The target is an O-methyltransferase from Actinomycetota.

Target sequence: MNGIIRREVERYAEEHTTPPPPHLLALAEQTREKLSSPQMMTGPVEGRFLEMLVFASRARRVLEIGTFSGYSSLSMAAGLTAGGHIISCEIDPEVAEVARGHIAASPYADRIEIRVGPALDTVAELAGPFDLVFIDADKVVYRDYLEAVLPKLSERGLIAFDNTLWSGRVVDQIEPDERTRALIELNDTLRADPRVVCVQLTVRDGITLVRRASHT

Starting binder, a nanobody numbered sequentially along its chain: QVQLQESGGGSVQPGGSLTLSCAASGYTFGHYLMGWFRQAPGKENEGVAAINVRIGLATYADSVKGRFTISRDNAKDTVYLRMNSLKPEDTAIYYCASFYWSSSSGGPYFYWGQGTQVTVSS

Predicted structure:
């Protein structure tokens, strides 16, 4: 199965995106050594997209659900306003320690805090508002994350769900597995939810952006 | 298969300059990012500089900005790292790398040179 878009077009876009800074390239190399699923890293196009989103929104408080290697955390940190900060949730303490090492070796060590544990518990403890929430964790939990973060979103804040096209499996002609079904249900829920306005982008494995439709 | 050969390492006094070269052979259509990494004794690899060889845009580690310059000569399939104002902290083995991301095969691929020693005596 080919990717979501033609491989040649995807490569052209990668080649015409500002290269990752050296600390992200070092992170990518170390992730292949230290973690079992390096393909889960955000990558250069999506990483710059997230940076641009943080930059353009002038985000001061960013919440990330799913740290993994720290690639997306560090990408977003590059776009922060002065004094801006990221809280990143990671359930696996070993993965969190790897990510902390990458963050410590970057220019953004003071801008990113990792919280270990189930993200729903961490979000429940955190006061809002958040200007940007990036969700890239267990796909079957995405609807619960939506409900937990939407009330803590700032008036002009955004939610970004990663992997919402799931390698195109959302349109396959076969019975979907649990993760695919959960993503289809999320996509349908967001489209019909009067509380939000959403757009689904064909960036890498699909990113769905969500904002409040009006004042709550 | 891409093969990378570094040259230009050596010993220099603090404040001195060196230029490293990395000649690529077997370069294929998909390789557009090249860069330099360094490893000091007992430390993790540190990314130093990277360049998109097709458009010439470069990025640098904060520790070397203003002192190091990465450049390319596409006619020779070679990238360079010009290192000025060298400090003892720059002492390391410097590796050239070529890399790209493949969304279909699961992440970044790295091809490495053999390394060249840079020593800045204190």
């Amino acid at each position: 199965m080919n990717g979501i878009i033609r491989r040649e077009v995807e490569r052209y876009a990668e080649e015409h995106t500002t290269p990752p800074p050296p600390h992200l390239l070092a992170l990518a190399e170390q992730t292949r050594e230290k973690l079992s699923s390096p393909q889960m890293m955000t990558g250069p196009v999506e990483g710059r997209f997230l940076e641009m989103l943080v930059f353009a929104s002038r985000a001061r408080r960013v919440l990330e659900i799913g740290t993994f290697s720290g690639y997306s955390s560090l990408s977003m940190a590059a776009g922060l306003t002065a004094g801006g900060h990221i809280i990143s949730c990671e359930i696996d303490p070993e993965v969190a320690e790897v990510a902390r090492g990458h963050i410590a070796a970057s220019p953004y060590a003071d801008r990113i805090e990792i919280r270990v544990g189930p993200a729903l518990d961490t979000v429940a403890e955190l006061a809002g508002p958040f200007d940007l929430v990036f969700i890239d964790a267990d796909k079957v939990v995405y609807r619960d994350y939506l409900e937990a973060v939407l009330p803590k979103l700032s008036e002009r804040g955004l939610i970004a769900f990663d992997n919402t096209l799931w390698s195109g499996r959302v349109v396959d002609q076969i019975e979907p597995d649990e993760r695919t079904r959960a993503l289809i249900e999320l996509n349908d829920t967001l489209r019909a939810d009067p509380r939000v306005v959403c757009v689904q982008l064909t960036v890498r494995d699909g990113i769905t952006l969500v904002r409040r439709a009006s004042h709550t | 298969q891409v093969q990378l050969q570094e040259s230009g390492g050596g010993s220099v006094q603090p404040g001195g300059s060196l230029t490293l070269s990395c000649a690529a052979s077997g370069y294929t259509f998909g390789h557009y990012l090249m860069g330099w990494f360094r490893q000091a004794p007992g430390k993790e690899n540190e990314g130093v500089a990277a360049i998109n060889v097709r458009i010439g845009l470069a990025t640098y580690a904060d520790s070397v900005k203003g002192r190091f310059t990465i450049s390319r000569d596409n006619a020779k399939d070679t990238v360079y790292l010009r290192m000025n104002s060298l400090k003892p902290e720059d002492t390391a083995i410097y590796y050239c790398a070529s890399f790209y991301w493949s969304s279909s095969s699961g992440g970044p691929y790295f091809y490495w040179g053999q390394g060249t020693q840079v020593t800045v005596s204190s």

All structures and binding effects described here are predicted by computation and have not been measured in a laboratory.

The first candidate makes three replacements in the binder: F29D in CDR1, L57G in CDR2 and S102D in CDR3. F29 only grazes the target's R11, L57 rests on its T18 and P19, and S102 has no steady partner. The modelled interaction gets stronger, and this becomes the best design so far. D29 remains peripheral and G57 gives up most of the leucine's contact, but D102 forms a salt bridge with target R7, and binder I55 now meets target H16. The new charge pair is a plausible source of the gain, although the three effects cannot be separated.

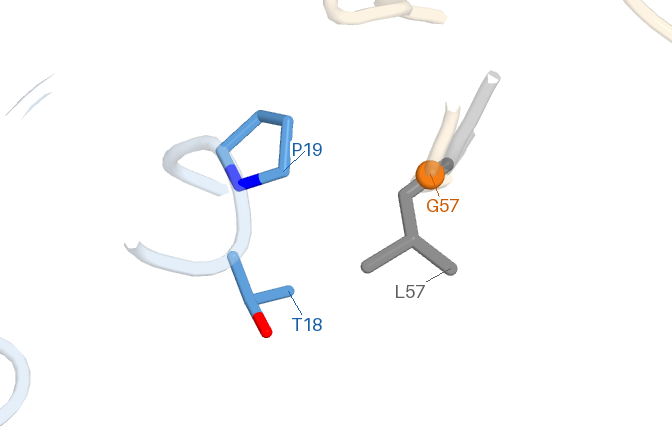
L57G beside target T18 and P19, with the old side chain gray, the new one orange and the target's residues blue. Each close-up shows one of several predicted models, with close polar atoms joined by dashes; some don't hold up in repeat predictions, and the text doesn't count them.

Next, P108E replaces a CDR3 proline that lies against the target's A28, R32 and M41 and hydrogen-bonds to R32 through its backbone. The modelled interaction becomes much weaker, so the proline stays. Glutamate keeps both contacts with R32 but forms no salt bridge with it and loses A28 and M41, while binder T59 leaves target P21. A flexible, charged side chain probably suits this partly nonpolar spot poorly.

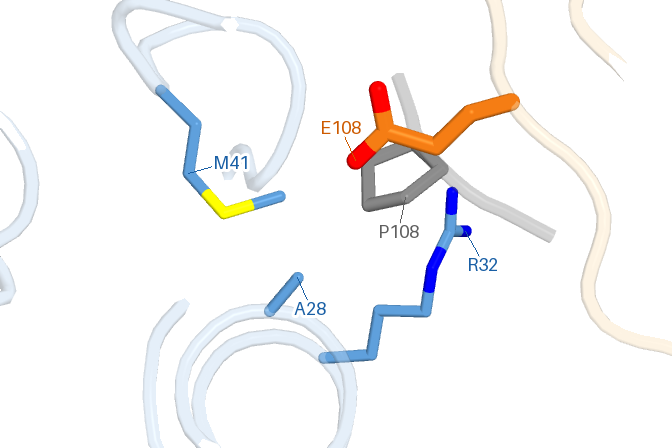
P108E with target A28, R32 and M41.

Y32V in CDR1 is combined with G107R and Y109L in CDR3. The binder's Y32 spans target E14 and E15, whereas G107 brushes R32 and Q39, and Y109 brushes R32. Together the replacements weaken the modelled interaction and are dropped. Valine reaches only E15, arginine skims P38 and Q39, and leucine finds no steady partner. Binder P108 also loses its packing and hydrogen bond with R32, suggesting that its neighbours influence how it sits.

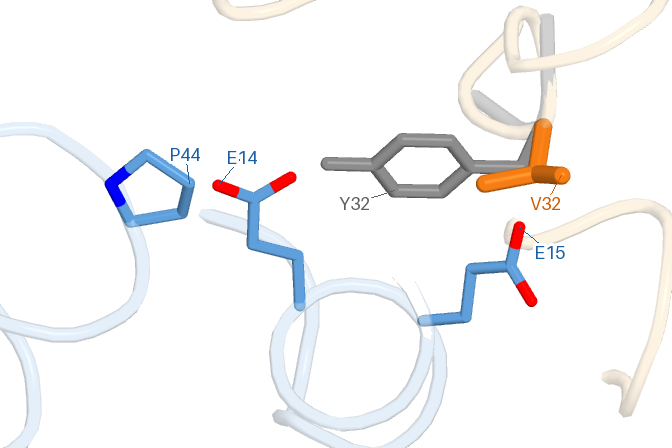
Y32V with target E14, E15 and P44.

Another candidate pairs W101Q with P108Y in CDR3. The tryptophan covers the target's A28, M41, G43, P44 and Y71, next to the proline's site on A28, R32 and M41. The modelled interaction is weaker, and neither replacement is kept. Q101 merely grazes target E14, while Y108 hydrogen-bonds to E14 and leans on P44. These contacts apparently cannot make up for uncovering a broad, largely nonpolar patch.

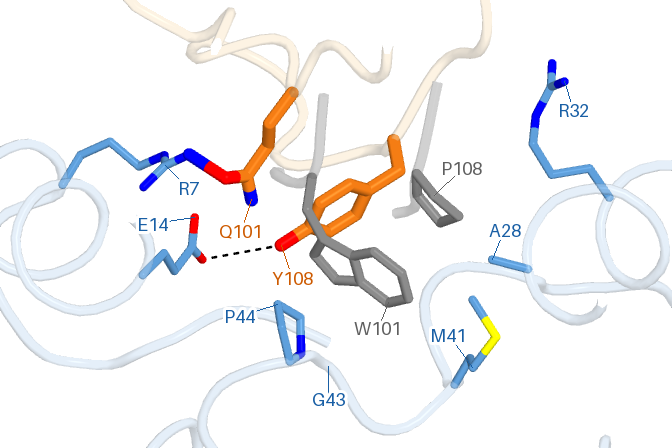
P108Y and W101Q near target E14, A28, R32, M41, G43 and P44.

R54E reverses a CDR2 charge that forms a salt bridge with target E15. It comes with F99Y, at a CDR3 residue resting on target L25, and G107F, at the glycine near R32 and Q39. This set also makes the modelled interaction weaker and is discarded. Y99 retains L25, and F107 settles against R32 and P38 as binder P108 loses its packing on R32. E54 hardly reaches E15, and turning an attractive pair into like charges is a likely, though unisolated, cause.

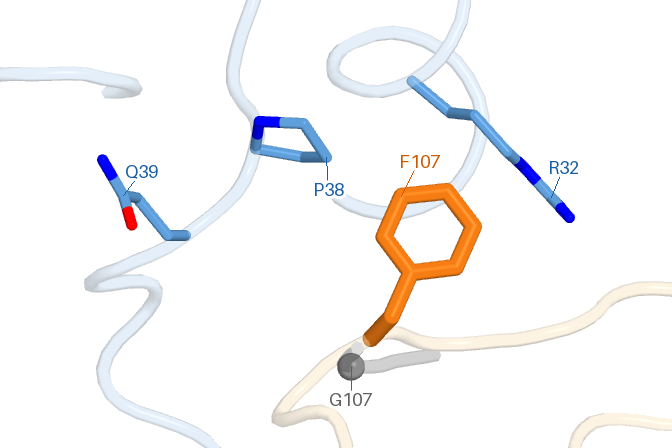
G107F with target R32, P38 and Q39.

Three CDR3 replacements follow: D102I, S103T and F110R. D102 holds the salt bridge to target R7, S103 lies loosely by E10, Q39 and R204, and F110 sits on A28 and E29. The modelled interaction weakens sharply, and the candidate is set aside. It cannot be placed on the target with confidence, so no new contacts can be described. Removing a charge pair while bringing an arginine close to target R32 may be responsible.

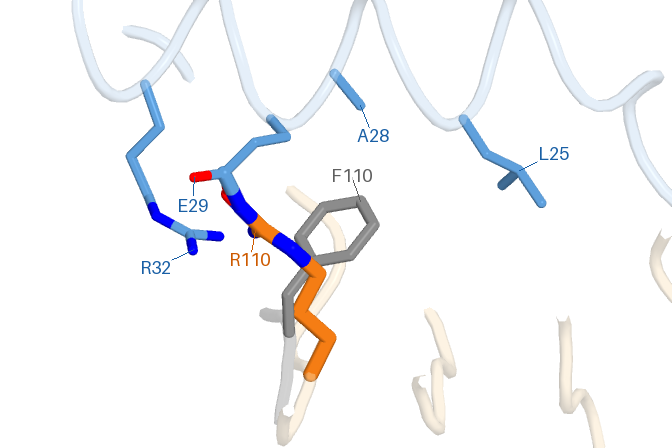
F110R with target L25, A28, E29 and R32.

W101N and F110H change two aromatic residues of CDR3, the tryptophan on the patch around target P44 and the phenylalanine on A28 and E29. A far weaker modelled interaction results, and both original residues stay. New hydrogen bonds do appear, from binder N101 and Y32 to target E14 and from H110 to E29 and R32. Yet the tryptophan's packing is gone, as is that of binder P108. Exposed hydrogen bonds, which compete with water, seem a poor exchange for buried nonpolar surface.

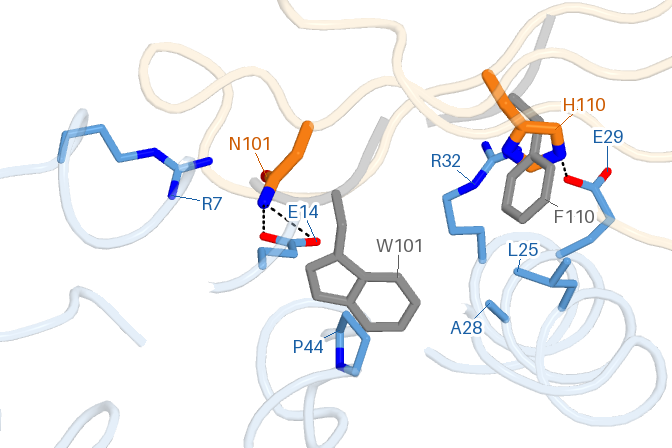
W101N and F110H near target E14, A28, E29, R32 and P44.

G107L alone puts a side chain on the CDR3 glycine that brushes target R32 and Q39. The modelled interaction strengthens, and the leucine joins the best design so far. L107 itself only skims P38 and Q39, but binder T59 gains packing on target P19, and S103 on E10. The benefit may therefore be indirect, perhaps because a residue less flexible than glycine steadies the loop.

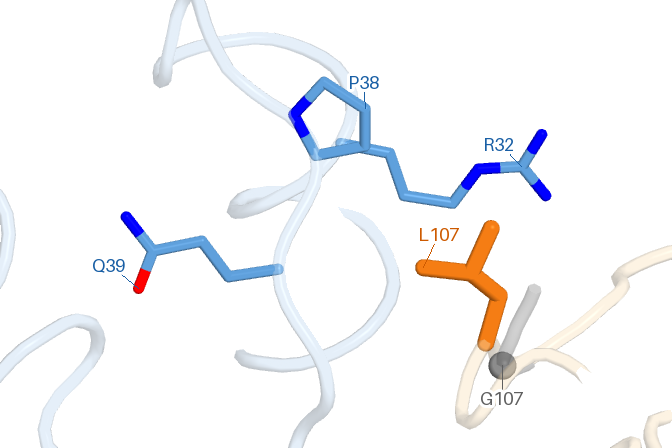
G107L with target R32, P38 and Q39.

The next candidate combines G57F, F99I and the reversal L107G. Binder G57 is barely in reach of target P19, F99 rests on L25, and L107 skims P38 and Q39. The modelled interaction is essentially unchanged, and the candidate is not adopted. F57 packs against P19, and binder G106 and Y109 engage target R32. Against this, I99 has no steady contact, S103 loses its packing on E10, and P108 loses its packing on A28 and R32. Gains and losses may simply cancel.

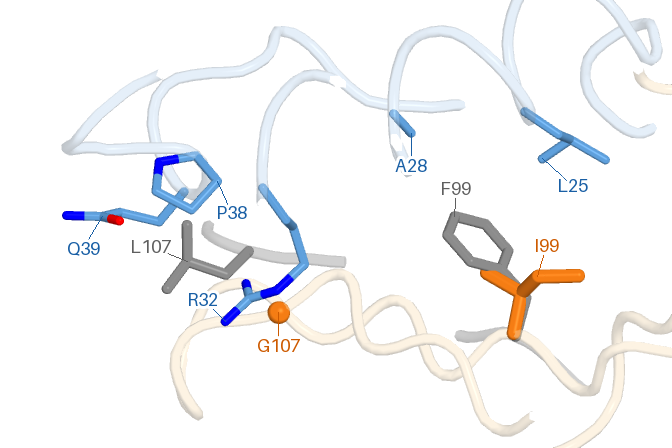
L107G and F99I near target L25, A28, R32, P38 and Q39.

S103R, S104R and G106T all fall in CDR3. S103 packs against and hydrogen-bonds to target E10, S104 lies loosely by M1, N2 and R7, and G106 makes a backbone-to-backbone hydrogen bond with M41. With these replacements the modelled interaction gets weaker, so none is retained. Neither arginine finds a firm partner, and T106 bonds to the backbone of Q39 instead. Although binder L107 gains R32, P108 and F110 both lose packing, which suggests that the bulkier loop sits differently.

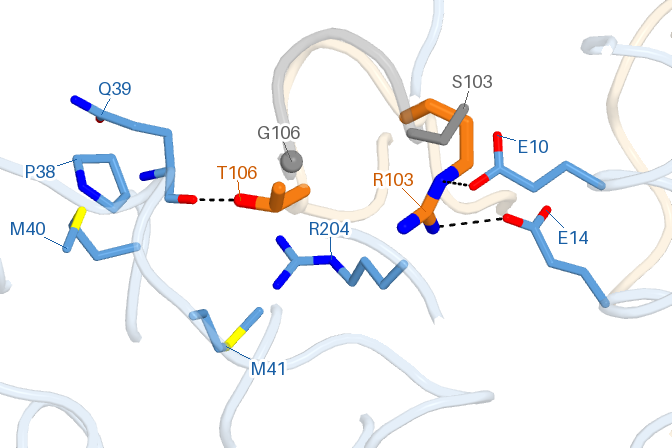
S103R and G106T near target E10, Q39, M41 and R204.

S103I is then tried with P108A, replacing the serine bonded to target E10 and the proline on A28, R32 and M41. The pair weakens the modelled interaction and is not carried forward. I103 lies along target R7, E10 and R11, and its backbone bonds to R204. A108, however, only grazes A28 and R32, and binder F110 loses A28. The looser fit around R32 may outweigh what the isoleucine adds.

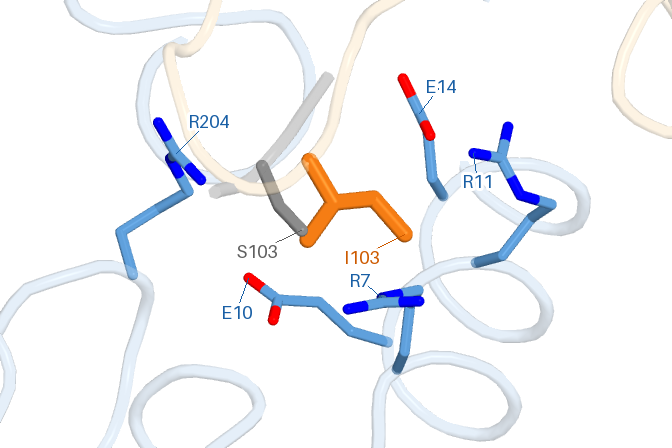
S103I with target R7, E10, R11 and R204.

P108A is next paired with F99I, which replaces the binder phenylalanine resting on target L25. Here the modelled interaction gets stronger, giving a new best design so far. I99 barely reaches L25, and A108 keeps the backbone hydrogen bond to R32 without the proline's packing. These reduced contacts do not explain the gain. Alanine does preserve a bond that it lacks alongside S103I, so its effect seems to depend on the rest of the loop.

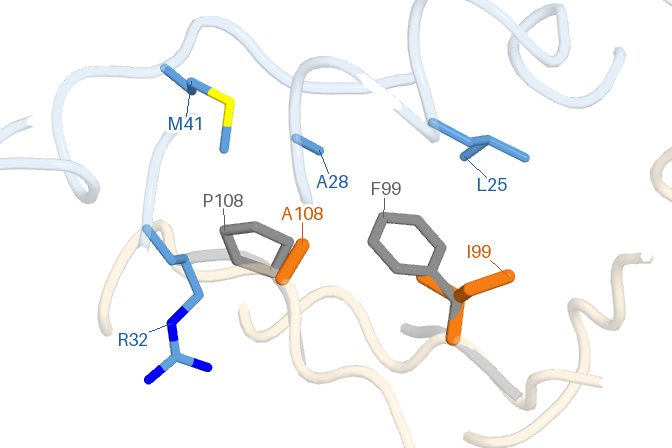
P108A and F99I near target L25, A28, R32 and M41.

Y32H and Y109E replace two binder tyrosines, the first on target E14 and E15 and the second now packed against R32. The modelled interaction stays about level, and the tyrosines are retained. H32 covers both glutamates, as the earlier valine did not, so a flat ring may be what this site needs. E109 makes no steady contact despite the nearby arginine, and that loss has little apparent cost in this pairing.

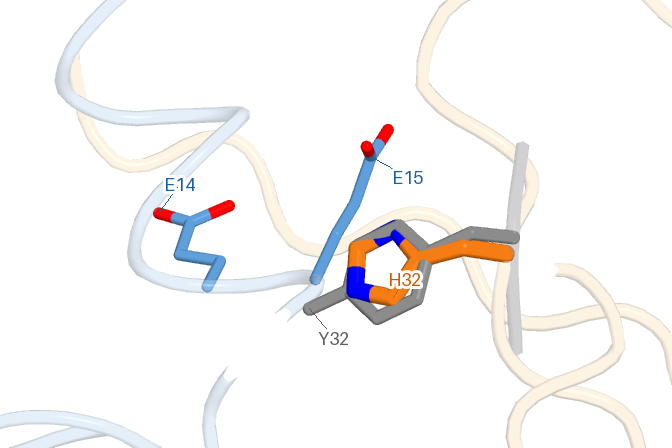
Y32H with target E14 and E15.

L33Y in CDR1 is combined with I55T and T59W in CDR2. L33 touches target P19, I55 touches H16, and T59 packs on P21 while hydrogen-bonding to the backbone of P20. The modelled interaction is much weaker, and the candidate is dropped. No reliable bound arrangement emerges. Two larger aromatic side chains may crowd the target's run of prolines, though no single replacement can be blamed.

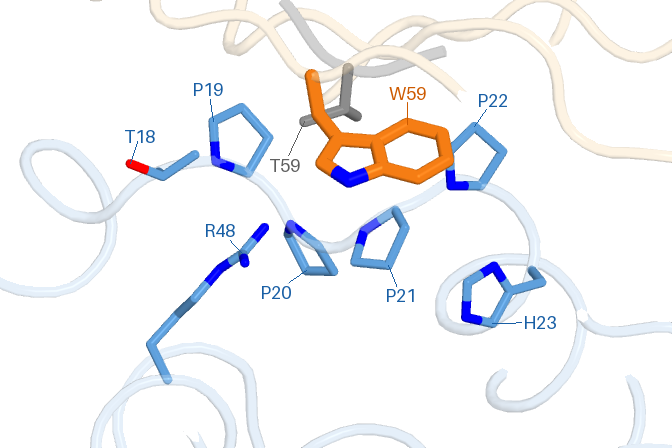
T59W with target P19, P20, P21 and P22.

S103I now appears alone, replacing the binder serine that hydrogen-bonds to target E10. It leaves the modelled interaction much as it was and is not kept. The isoleucine packs against E10 and R11, and binder Y32 gains a hydrogen bond to E14. Position 103 thus seems able to trade a polar contact for a nonpolar one, at least in this background.

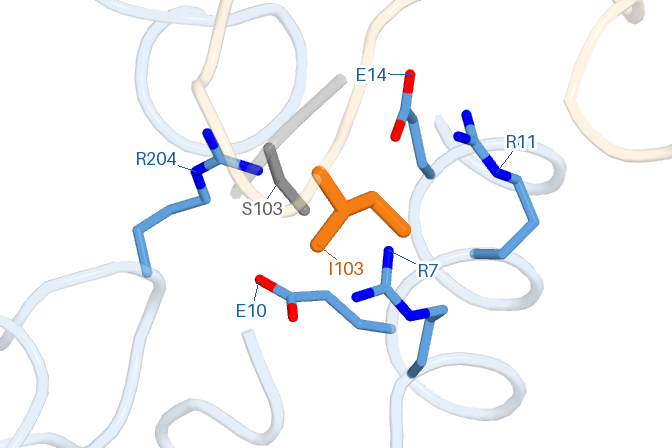
S103I near target R7, E10, R11 and E14.

I55G removes the CDR2 side chain on target H16, while A108P restores proline where alanine offers only a backbone bond to R32. The modelled interaction grows stronger, and both replacements enter the best design so far. G55 has no steady contact, but P108 keeps the bond and again packs on A28, R32 and M41. Binder L33 and T59 also gain packing on target P20. Both the refilled site and a closer fit of CDR2 could contribute.

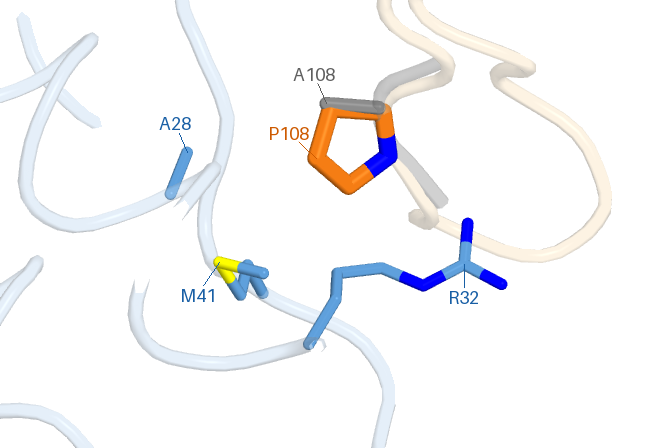
A108P with target A28, R32 and M41.

T59Y alone replaces the binder threonine that lies along target P19, P20 and P21 and bonds to the backbone of P20. The modelled interaction weakens greatly, so threonine stays. Tyrosine touches T18, P19 and P22, but the hydrogen bond disappears and binder L33 loses P20. A bulky ring probably prevents a close approach to this rigid stretch, in keeping with the earlier candidate containing T59W.

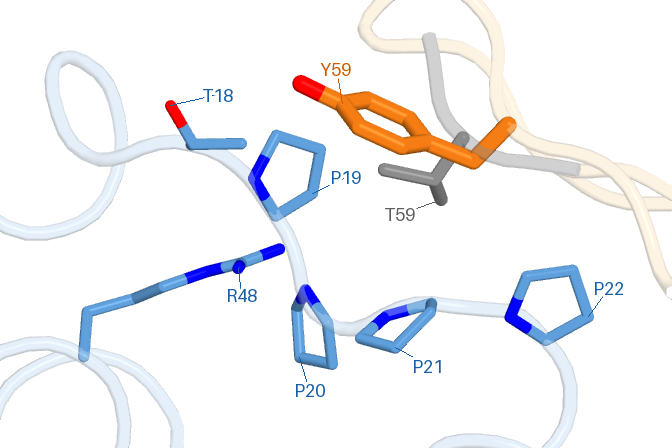
T59Y with target T18, P19, P20, P21 and P22.

T59M replaces the same threonine, together with S103Y at a serine that now only grazes target R7 and E10. There is no appreciable change in the modelled interaction, and the candidate is not adopted. M59 packs on T18, P19 and P21 without the hydrogen bond. Y103 packs on target G3, R7 and E10 and bonds to the backbone of G3. Flexible methionine may fit where a ring does not, or the tyrosine may offset a loss at position 59.

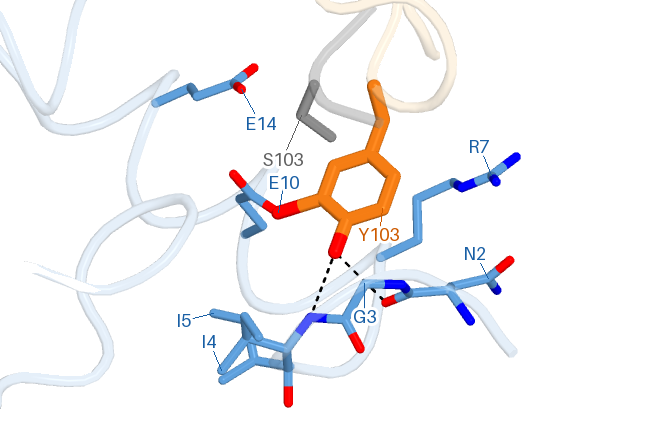
S103Y with target G3, R7 and E10.

The best design overall is the one reached with I55G and A108P. It differs from the start by F29D, I55G, L57G, F99I, S102D and G107L, and its modelled interaction is far stronger, with a confidently predicted interface.

Final binder sequence: QVQLQESGGGSVQPGGSLTLSCAASGYTDGHYLMGWFRQAPGKENEGVAAINVRGGGATYADSVKGRFTISRDNAKDTVYLRMNSLKPEDTAIYYCASIYWDSSSGLPYFYWGQGTQVTVSS

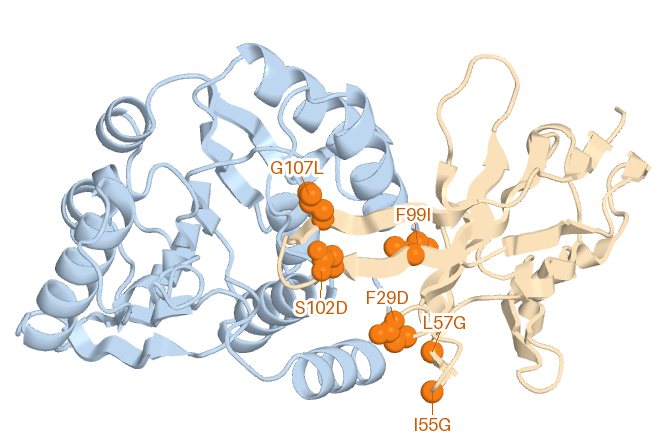
The whole final complex, with the target pale blue, the binder pale orange and the side chains that differ from the start as orange spheres.

For this target, the predictions favor a CDR3 that covers the surface around A28, R32 and P44 with rings. In the binder, this means tryptophan at 101 against target A28, G43, P44 and Y71, phenylalanine at 110 against A28 and E29, and proline at 108 against A28, R32 and M41. Alanine can serve at 108 in some settings, but glutamate is strongly disfavored. Glycine at 106 bonds to the backbone of target M41, and leucine is preferred to glycine at 107. Aspartate at 102 accompanies a predicted gain, although its salt bridge to R7 is not among the final contacts, and position 103 tolerates some variety.

Along the target's E14 to P21 stretch, the predictions favor a ring at binder position 32, arginine at 54 to pair with E15, leucine at 33, and a compact hydrogen-bonding threonine at 59, while 55 and 57 can be glycine. Binder N52 bonds to the backbone of E15, and framework residues F37, E44, N45, D62 and W112 add further contacts, though none of these six is varied. The changes to avoid, judging partly from combined replacements, are large rings at 59, a negative charge at 54, and polar residues that give up the packing at 101 and 110.